# A nanobody against a phage head-tail adaptor

How does a protein grip a surface of beta strands, where charged side chains sit beside small hydrophobic patches? Exposed backbone needs hydrogen-bond partners, charges need compensation, and nonpolar groups need a close fit. That is the problem posed by our target, a putative SPP1-family phage head-tail adaptor from Eubacteriales.

Here is the target: MFYNKKIYLLEEVPGYVDDYGIYHEAGEEIKKSIKCDVQPYSTERLYRDYGFNDKVTKRVFCDKDDDIKTGVKCLYQGEKYVITRVIEWDDYMEVMLYAE

And here is our starting nanobody: EVQLQASGGGFVQPGGSLRLSCAASGYTDIIVYMGWFRQAPGKEREFVSAIKTLGGPETYYADSVKGRFTISRDNSKNTVYLQMNSLRAEDTATYYCAPTRHLSGSTNEEGYKYWGQGTQVTVSS

Structure prediction before any mutation:
Amino acid sequence: MFYNKKIYLLEEVPGYVDDYGIYHEAGEEIKKSIKCDVQPYSTERLYRDYGFNDKVTKRVFCDKDDDIKTGVKCLYQGEKYVITRVIEWDDYMEVMLYAE
Amino acid sequence: EVQLQASGGGFVQPGGSLRLSCAASGYTDIIVYMGWFRQAPGKEREFVSAIKTLGGPETYYADSVKGRFTISRDNSKNTVYLQMNSLRAEDTATYYCAPTRHLSGSTNEEGYKYWGQGTQVTVSS
């Protein structure tokens, strides 16, 4: 599996004032980047292939990572997605994304 | 684990020009914007300019520098530049660069943990 693409895992942050007195607005920050492969996919393909009813517009193949969980948001090519399903295999993850 | 190095300051007469550089190293994949801030003695740190480094370029300027300063980037070198023209005495300050991971709100401020010495710009006749 050649991982020549990246997704960026996001985390929500509340607004705060840092140790230097600078205000940071509430919003989303990039937590980490994940090297991966990204393919078009569909809700219908997911059901046919695996029997799951989750919404999907893309699937991702990547190394295992503890931060990859259902409900986590990410960016791919500047577009936001939510992870709707994670399938763990012996040495990698297959991750289902749905466009927000 | 991101390290930033600001350079290019100096002495210049009013109306002169300087070009600042900010080189990033380390884990730069998570940087969304790189920005310039400045602080003169006895004053609060203030925003100067920022540029989006993830994806297409978007630029931001404080009102006090619009039309005189130009920010640019070279993503292949993980470096941003600030071209400062028509310099005035009130531009005298220590200039710092800083990264941010925020996606929205066009925030220009994230953790000033790399506040080394910055680079000094002095505009005086």
């Amino acid at each position: 599996m050649f991982y020549n693409k990246k997704i960026y895992l996001l985390e929500e942050v509340p607004g705060y004032v840092d140790d230097y007195g600078i205000y940071h607005e509430a919003g989303e920050e990039i937590k980490k980047s994940i090297k991966c492969d990204v393919q078009p996919y569909s809700t219908e393909r997911l059901y046919r292939d695996y029997g799951f009813n989750d919404k999907v517009t893309k699937r991702v193949f990547c190394d295992k990572d503890d931060d990859i969980k259902t409900g986590v948001k990410c960016l791919y090519q500047g577009e936001k997605y939510v992870i709707t399903r994670v399938i763990e295999w012996d040495d990698y993850m297959e991750v289902m994304l749905y466009a927000e | 684990e991101v390290q930033l190095q600001a350079s290019g300051g100096g002495f210049v007469q009013p109306g002169g020009s300087l070009r600042l550089s900010c080189a990033a190293s380390g884990y730069t994949d998570i940087i969304v914007y790189m920005g310039w801030f400045r602080q003169a003695p006895g004053k609060e740190r203030e925003f100067v300019s920022a540029i989006k480094t993830l994806g297409g370029p978007e630029t931001y300027y404080a009102d006090s520098v619009k039309g005189r300063f130009t920010i640019s980037r070279d993503n292949s070198k993980n470096t941003v530049y600030l071209q400062m023209n028509s310099l005035r005495a009130e531009d005298t300050a220590t200039y710092y660069c800083a990264p941010t991971r925020h996606l929205s709100g066009s925030t220009n401020e994230e953790g000033y943990k790399y506040w080394g010495q910055g680079t000094q710009v002095t505009v005086s006749s």

Numbering runs sequentially along each chain, without an antibody scheme. Every structure and binding effect comes from a prediction model, so these are informed guesses rather than measurements.

At the start, the binder's CDR3 pairs its backbone with a target strand, Arg101 with Ile30 and Leu103 with Glu28. CDR1 reaches the target's Lys6, Ile30, Lys32 and Ser33, while CDR2 touches its Tyr8. Every swap is in the binder, and each step builds on the best design so far, the baseline.

## p.Gly105Phe and p.Lys113Arg

For p.Gly105Phe with p.Lys113Arg, both in CDR3, the model expects binding to hold. Position 105 finds no lasting partner with either side chain. Arg113 adds a salt bridge to the target's Glu29, which already pairs with binder Arg101 and may gain little from a second cation. We keep the baseline.

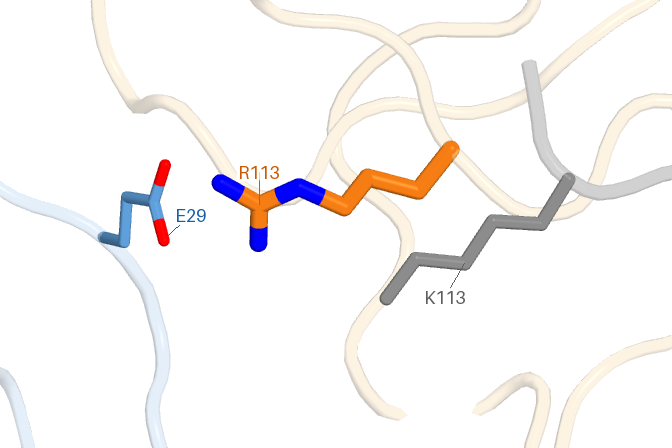
The p.Lys113Arg swap near Glu29, old binder overlaid on the new pose, with the old side chain gray, the new orange and target residues blue. Throughout, dashed lines are the polar contacts of just the one model drawn; the text follows the consensus of the predictions, so the two can differ.

## p.Leu103Phe and p.Gly105Ser

Under p.Leu103Phe and p.Gly105Ser, predicted affinity moves sharply downward. Leu103 nestles among the target's Leu10, Glu28, Ile30 and Leu75, whereas the variant has no reliable placement. Since position 105 has just tolerated a larger residue, a poorly fitting ring at 103 is the likelier cause.

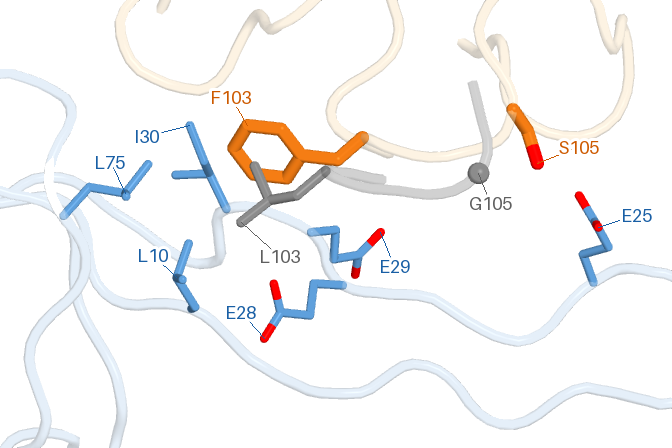
The p.Leu103Phe and p.Gly105Ser swaps near target Leu10, Glu28, Ile30 and Leu75.

## p.Asp29His, p.Leu103His and p.Lys113Tyr

The variant with p.Asp29His, p.Leu103His and p.Lys113Tyr is predicted to bind far worse, and its pose is uncertain. Asp29, in CDR1, normally forms a salt bridge with target Lys6 and a hydrogen bond with Ser33. Histidine removes that negative charge and, at 103, brings polarity to a hydrophobic patch. Either could hurt.

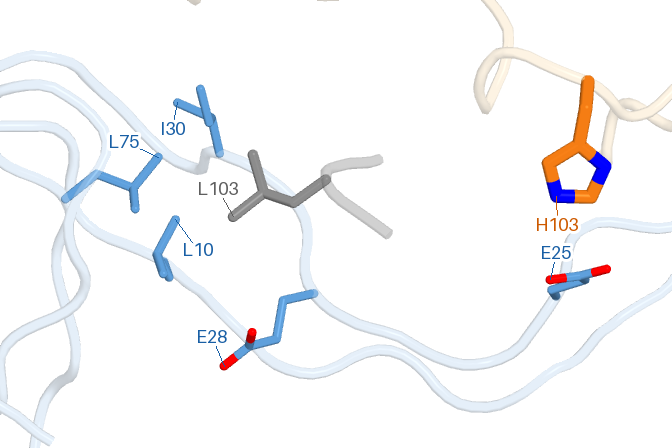
The p.Leu103His swap on the baseline pose, beside target Leu10, Ile30 and Leu75.

## p.Arg101Lys, p.Gly111Leu and p.Tyr112Leu

Computed affinity after p.Arg101Lys, p.Gly111Leu and p.Tyr112Leu stands far below the baseline's. No convincing complex forms. Lysine keeps the charge that Arg101 offers target Glu29, but lacks its flat, multi-donor guanidinium group. Gly111 only grazes target His24 and Tyr112 has no steady partner, though both might shape CDR3.

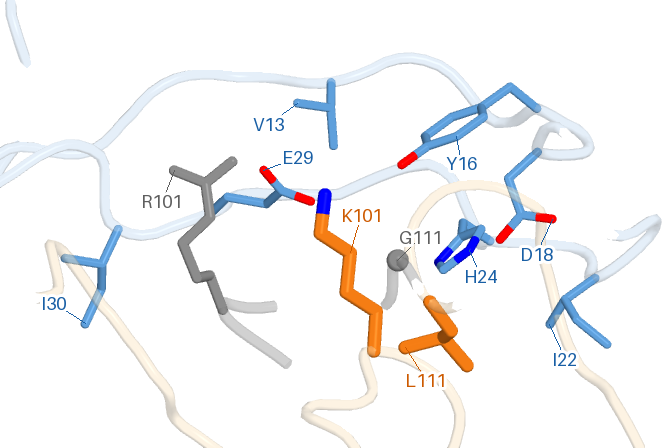
The p.Arg101Lys and p.Gly111Leu swaps on the baseline pose, near target His24, Glu29 and Ile30.

## p.Tyr27Phe and p.Ile30Ser

With p.Tyr27Phe and p.Ile30Ser in CDR1, modelled recognition of the target is much poorer. Lacking the hydroxyl, Phe27 loses the hydrogen bonds to target Ser33. Ser30 still touches the target's Ile30 but no longer its Lys32, and binder Leu103 also slips off that isoleucine. Polar and nonpolar contacts weaken together.

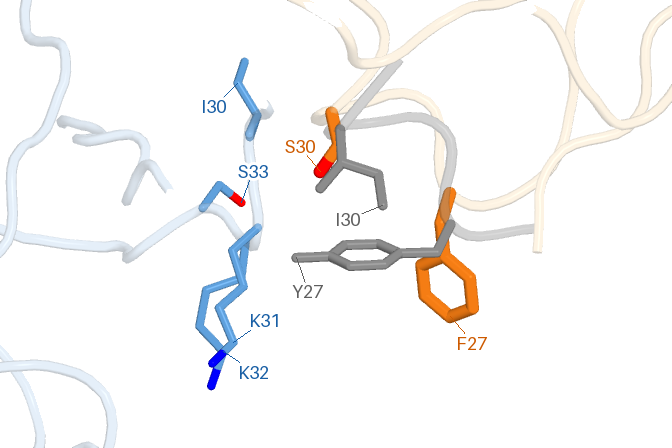
The p.Ile30Ser and p.Tyr27Phe swaps beside target Ile30, Lys32 and Ser33.

## p.Asp29Tyr, p.Glu109Gly and p.Glu110Asn

For p.Asp29Tyr, p.Glu109Gly and p.Glu110Asn, the model expects binding to fall steeply, and it cannot settle on a pose. The two CDR3 glutamates merely brush target Ile22 and His24. The more obvious loss is Asp29's charge, which tyrosine cannot offer target Lys6, although these swaps are not separated.

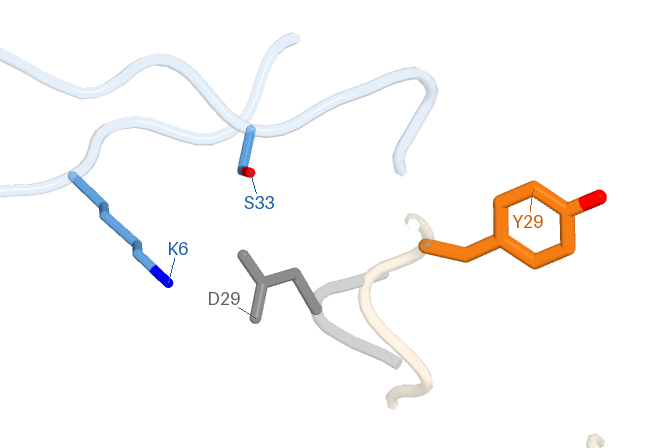
The p.Asp29Tyr swap on the baseline pose, near target Lys6 and Ser33.

## p.Arg101His and p.Tyr112Phe

Under p.Arg101His and p.Tyr112Phe, computed affinity drops a long way, leaving no trustworthy pose. Histidine is shorter than arginine and mostly neutral, so it probably cannot sustain the salt bridge to target Glu29. The hydroxyl lost at 112 may matter too.

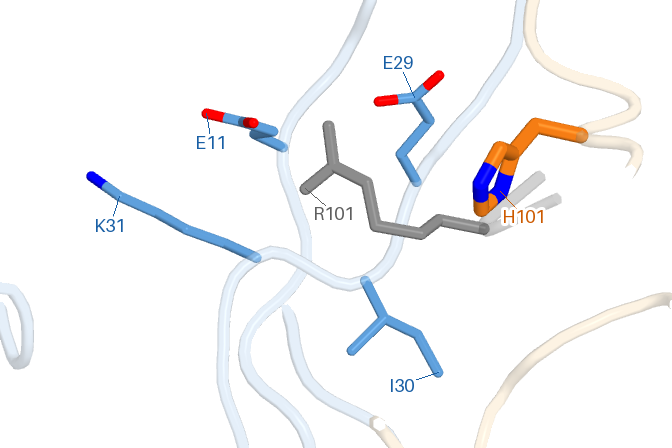
The p.Arg101His swap on the baseline pose, near target Glu11, Glu29 and Ile30.

## p.Tyr27Thr, p.Leu54Tyr and p.Tyr112Leu

The variant with p.Tyr27Thr, p.Leu54Tyr and p.Tyr112Leu is expected to bind much worse. Its docking is unresolved, and all three loops have changed. Threonine may be too short to reach target Ser33, while a tyrosine in CDR2 may crowd target Tyr8, where Leu54 normally rests.

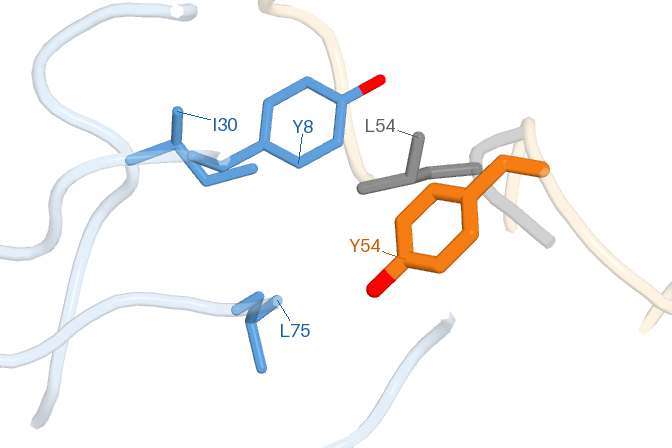
The p.Leu54Tyr swap on the baseline pose, near target Tyr8, Ile30 and Leu75.

## p.Leu54Phe and p.Tyr112Asn

Predicted affinity after p.Leu54Phe and p.Tyr112Asn lies far beneath the baseline's, again without a dependable pose. One might hope for ring stacking on target Tyr8, but no benefit appears. Because Tyr112 changes too, we cannot blame phenylalanine alone.

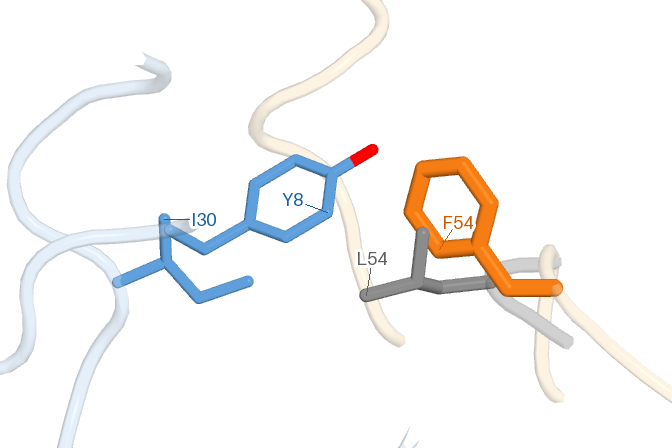
The p.Leu54Phe swap on the baseline pose, near target Tyr8 and Ile30.

## p.Gly105Arg and p.Tyr112Gln

With p.Gly105Arg and p.Tyr112Gln, predicted recognition is far poorer, and the binder's placement is doubtful. Neither original residue holds the target steadily, so contacts do not explain this. Every variant lacking Tyr112 has fared badly, which hints that it supports CDR3's shape.

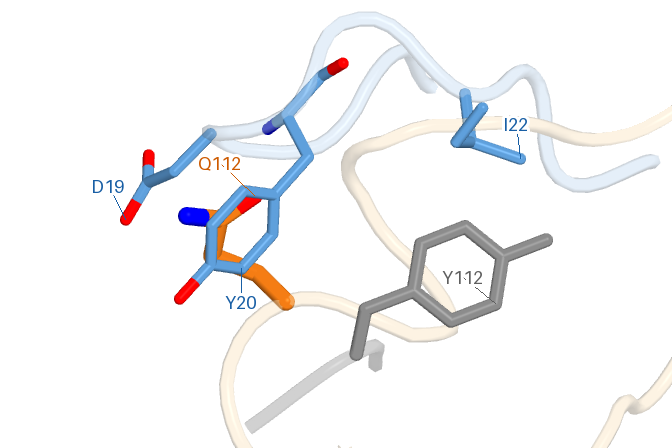
The p.Tyr112Gln swap on the baseline pose, near target Asp19, Tyr20 and Ile22.

## p.Gly56Asp and p.Ser106Pro

For p.Gly56Asp in CDR2 with p.Ser106Pro in CDR3, the model expects binding to rise. Neither position has a steady target contact, before or after. Elsewhere, binder Asp29 now packs against target Ser33, and binder His102 against target Val13. Proline might stiffen CDR3 in a useful shape, but either swap could be responsible. Both enter the baseline.

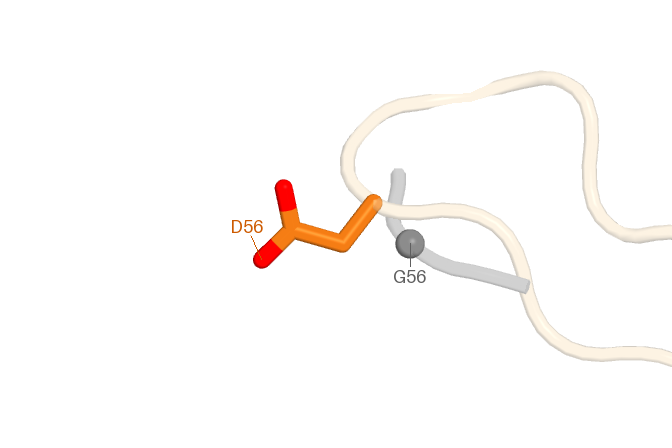
The p.Gly56Asp swap, with no target residue close enough to draw.

## p.Ile30Tyr, p.His102Gln and p.Leu103Met

Under p.Ile30Tyr, p.His102Gln and p.Leu103Met, modelled affinity moves far downward. Tyr30 adds contact with target Lys32, but Gln102 gives up histidine's packing and its hydrogen bond to target Glu29. Met103 keeps the backbone pairing yet misses target Ile30. CDR1 also loses hydrogen bonds to target Ser33, suggesting a looser fit overall.

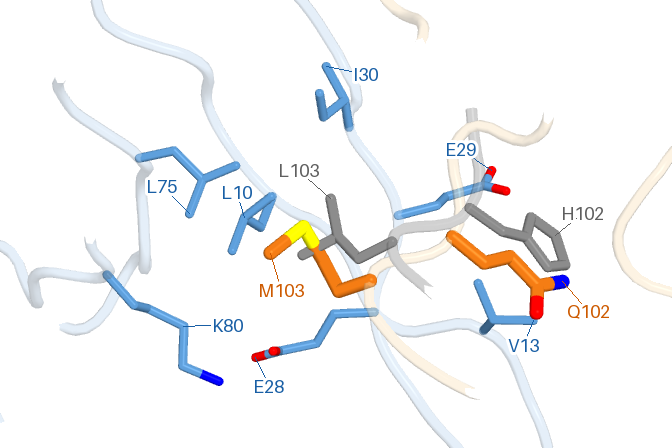
The p.Leu103Met and p.His102Gln swaps near target Leu10, Val13, Glu29 and Ile30.

## p.Tyr33Phe and p.Thr107Asp

The variant with p.Tyr33Phe in CDR1 and p.Thr107Asp in CDR3 is predicted to bind far worse, with no credible pose. Neither original residue grips the target, so the cause is unclear. Perhaps the lost hydroxyl or added charge disturbs the loops.

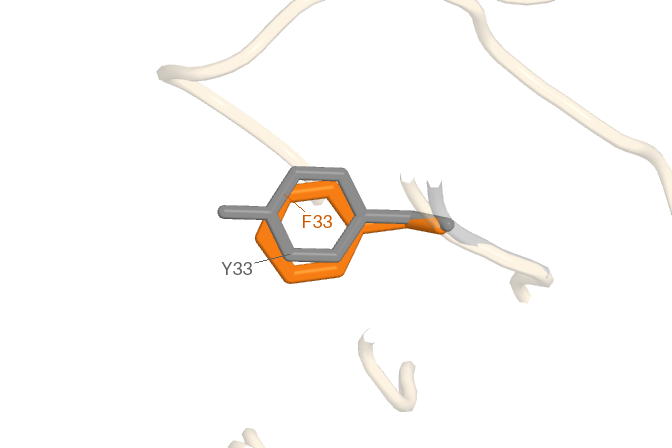
The p.Tyr33Phe swap on the baseline pose, with no target residue close enough to draw.

## p.Asp29Ser and p.Leu103His

Expected affinity after p.Asp29Ser and p.Leu103His stands far below the baseline's, and the complex is poorly defined. Serine can hydrogen-bond but cannot form a salt bridge with target Lys6. Histidine again seems ill suited to the target's Leu10, Ile30 and Leu75.

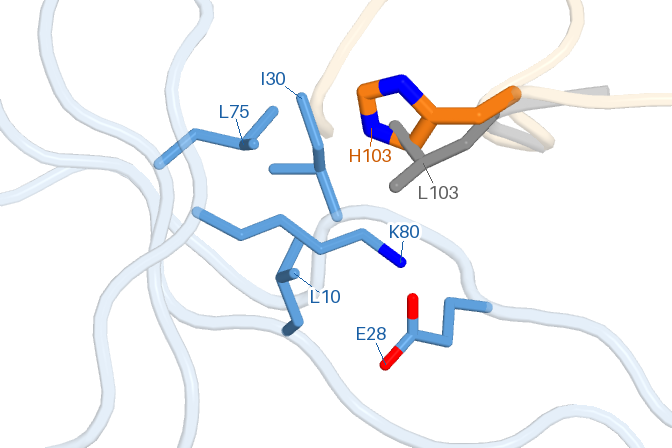
The p.Leu103His swap on the baseline pose, near target Leu10, Glu28, Ile30 and Leu75.

## p.Arg101Asn, p.Asn108Pro and p.Glu110Pro

With p.Arg101Asn, p.Asn108Pro and p.Glu110Pro, computed recognition is much poorer. The pose shifts. Asn101 retains the hydrogen bonds to the backbone of target Ile30 but loses the Glu29 salt bridge. Pro108 trades a hydrogen bond to target Tyr16 for packing against His24, and Pro110 only grazes Tyr16, where glutamate packs. Backbone pairing alone appears insufficient.

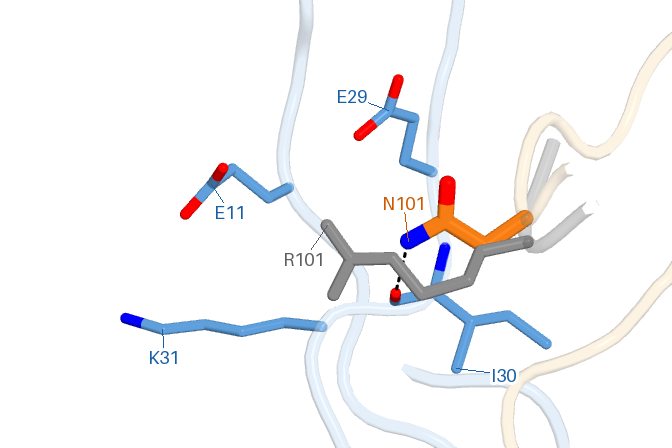
The p.Arg101Asn swap near target Glu11, Glu29 and Ile30.

## p.Thr28Ile, p.Asn108Arg and p.Gly111His

For p.Thr28Ile, p.Asn108Arg and p.Gly111His, the model expects stronger binding. Positions 28 and 111 remain without steady partners. Arg108 hydrogen-bonds to target His24, replacing asparagine's bond to Tyr16, and Arg101 gains a second salt bridge, to target Glu11. These gains may outweigh the loss of Tyr27's bond to the target's Ser33 backbone and of the packing gained earlier at Ser33 and Val13. All three swaps join the baseline, with credit unassigned.

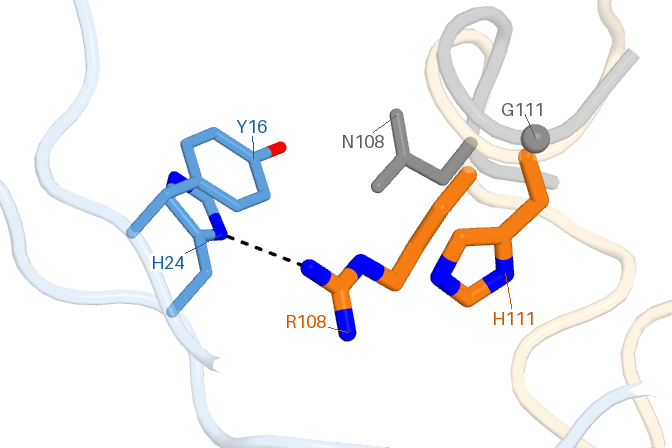
The p.Asn108Arg and p.Gly111His swaps near target Tyr16 and His24.

## p.Tyr27Phe, p.Leu103Ala and p.Glu110Lys

Under p.Tyr27Phe, p.Leu103Ala and p.Glu110Lys, predicted affinity falls sharply. Position 27 has little contact left to lose. Ala103 keeps the backbone bond to target Glu28 but none of leucine's packing, and Arg101 lets go of target Glu11. Lys110 now lies against target Asp18 and His24, and binder Lys52 and Lys113 gain polar contacts, apparently too little to offset the vacated patch.

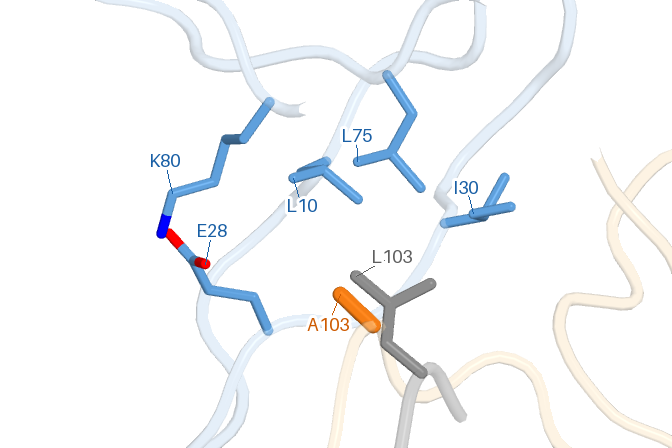
The p.Leu103Ala swap near target Leu10, Glu28, Ile30 and Leu75.

## p.Tyr27Leu, p.Arg101Leu and p.Leu103Tyr

The variant with p.Tyr27Leu, p.Arg101Leu and p.Leu103Tyr is expected to bind far worse, and no reliable pose emerges. Leucine at 101 cannot form salt bridges with target Glu11 and Glu29, and tyrosine at 103 probably fits the hydrophobic patch poorly.

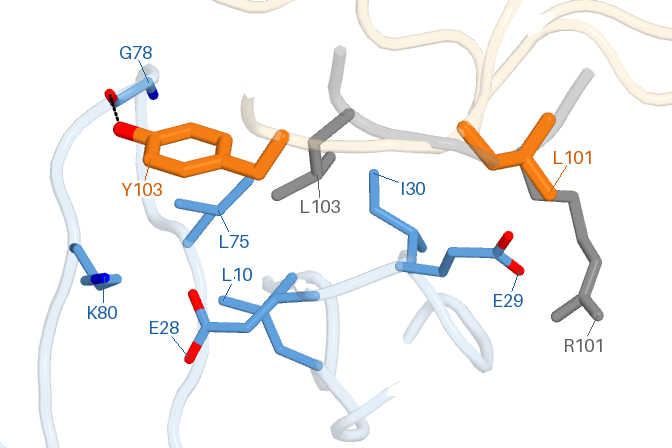
The p.Leu103Tyr and p.Arg101Leu swaps near target Leu10, Glu29, Ile30 and Leu75.

## The resulting design and its site

Our best design carries p.Thr28Ile, p.Gly56Asp, p.Ser106Pro, p.Asn108Arg and p.Gly111His. It is predicted to bind far better than the start, through a confidently modelled interface.

Its sequence is: EVQLQASGGGFVQPGGSLRLSCAASGYIDIIVYMGWFRQAPGKEREFVSAIKTLGDPETYYADSVKGRFTISRDNSKNTVYLQMNSLRAEDTATYYCAPTRHLSGPTREEHYKYWGQGTQVTVSS

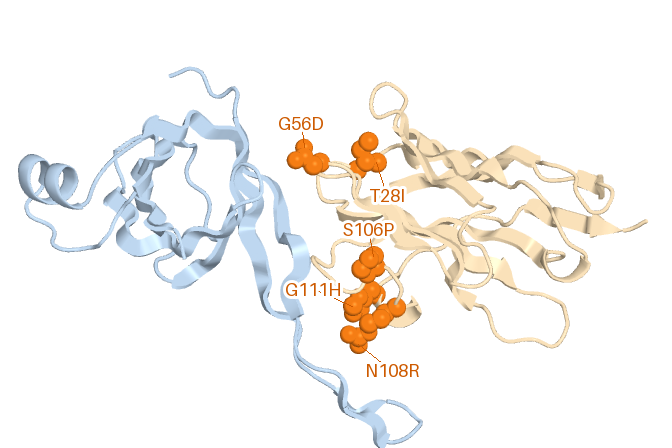
The whole complex, with the target pale blue, the binder pale orange and side chains that differ from the start as orange spheres.

So what does this target want? Since the swaps always come in groups, each preference is an inference. The predictions favor a CDR3 paired with the backbone of target Glu28 and Ile30. They favor arginine at binder position 101 for target Glu11 and Glu29, histidine at 102 against Gly27 and Glu29, and leucine at 103 for the patch of Leu10, Ile30 and Leu75.

Around that core, they favor binder Asp29 facing target Lys6 and Ser33, aliphatic Ile30 and Val32 covering the target's Ile30, and Leu54 against its Tyr8. The predicted gains come from peripheral loop swaps, including Arg108 reaching target His24, that leave these core residues in place.

The predictions argue against rings, methionine or alanine at binder position 103, rings at 54, losing the charge at 29, and replacing Arg101, even with lysine. They also advise against disturbing Tyr112, which may matter without holding the target at all.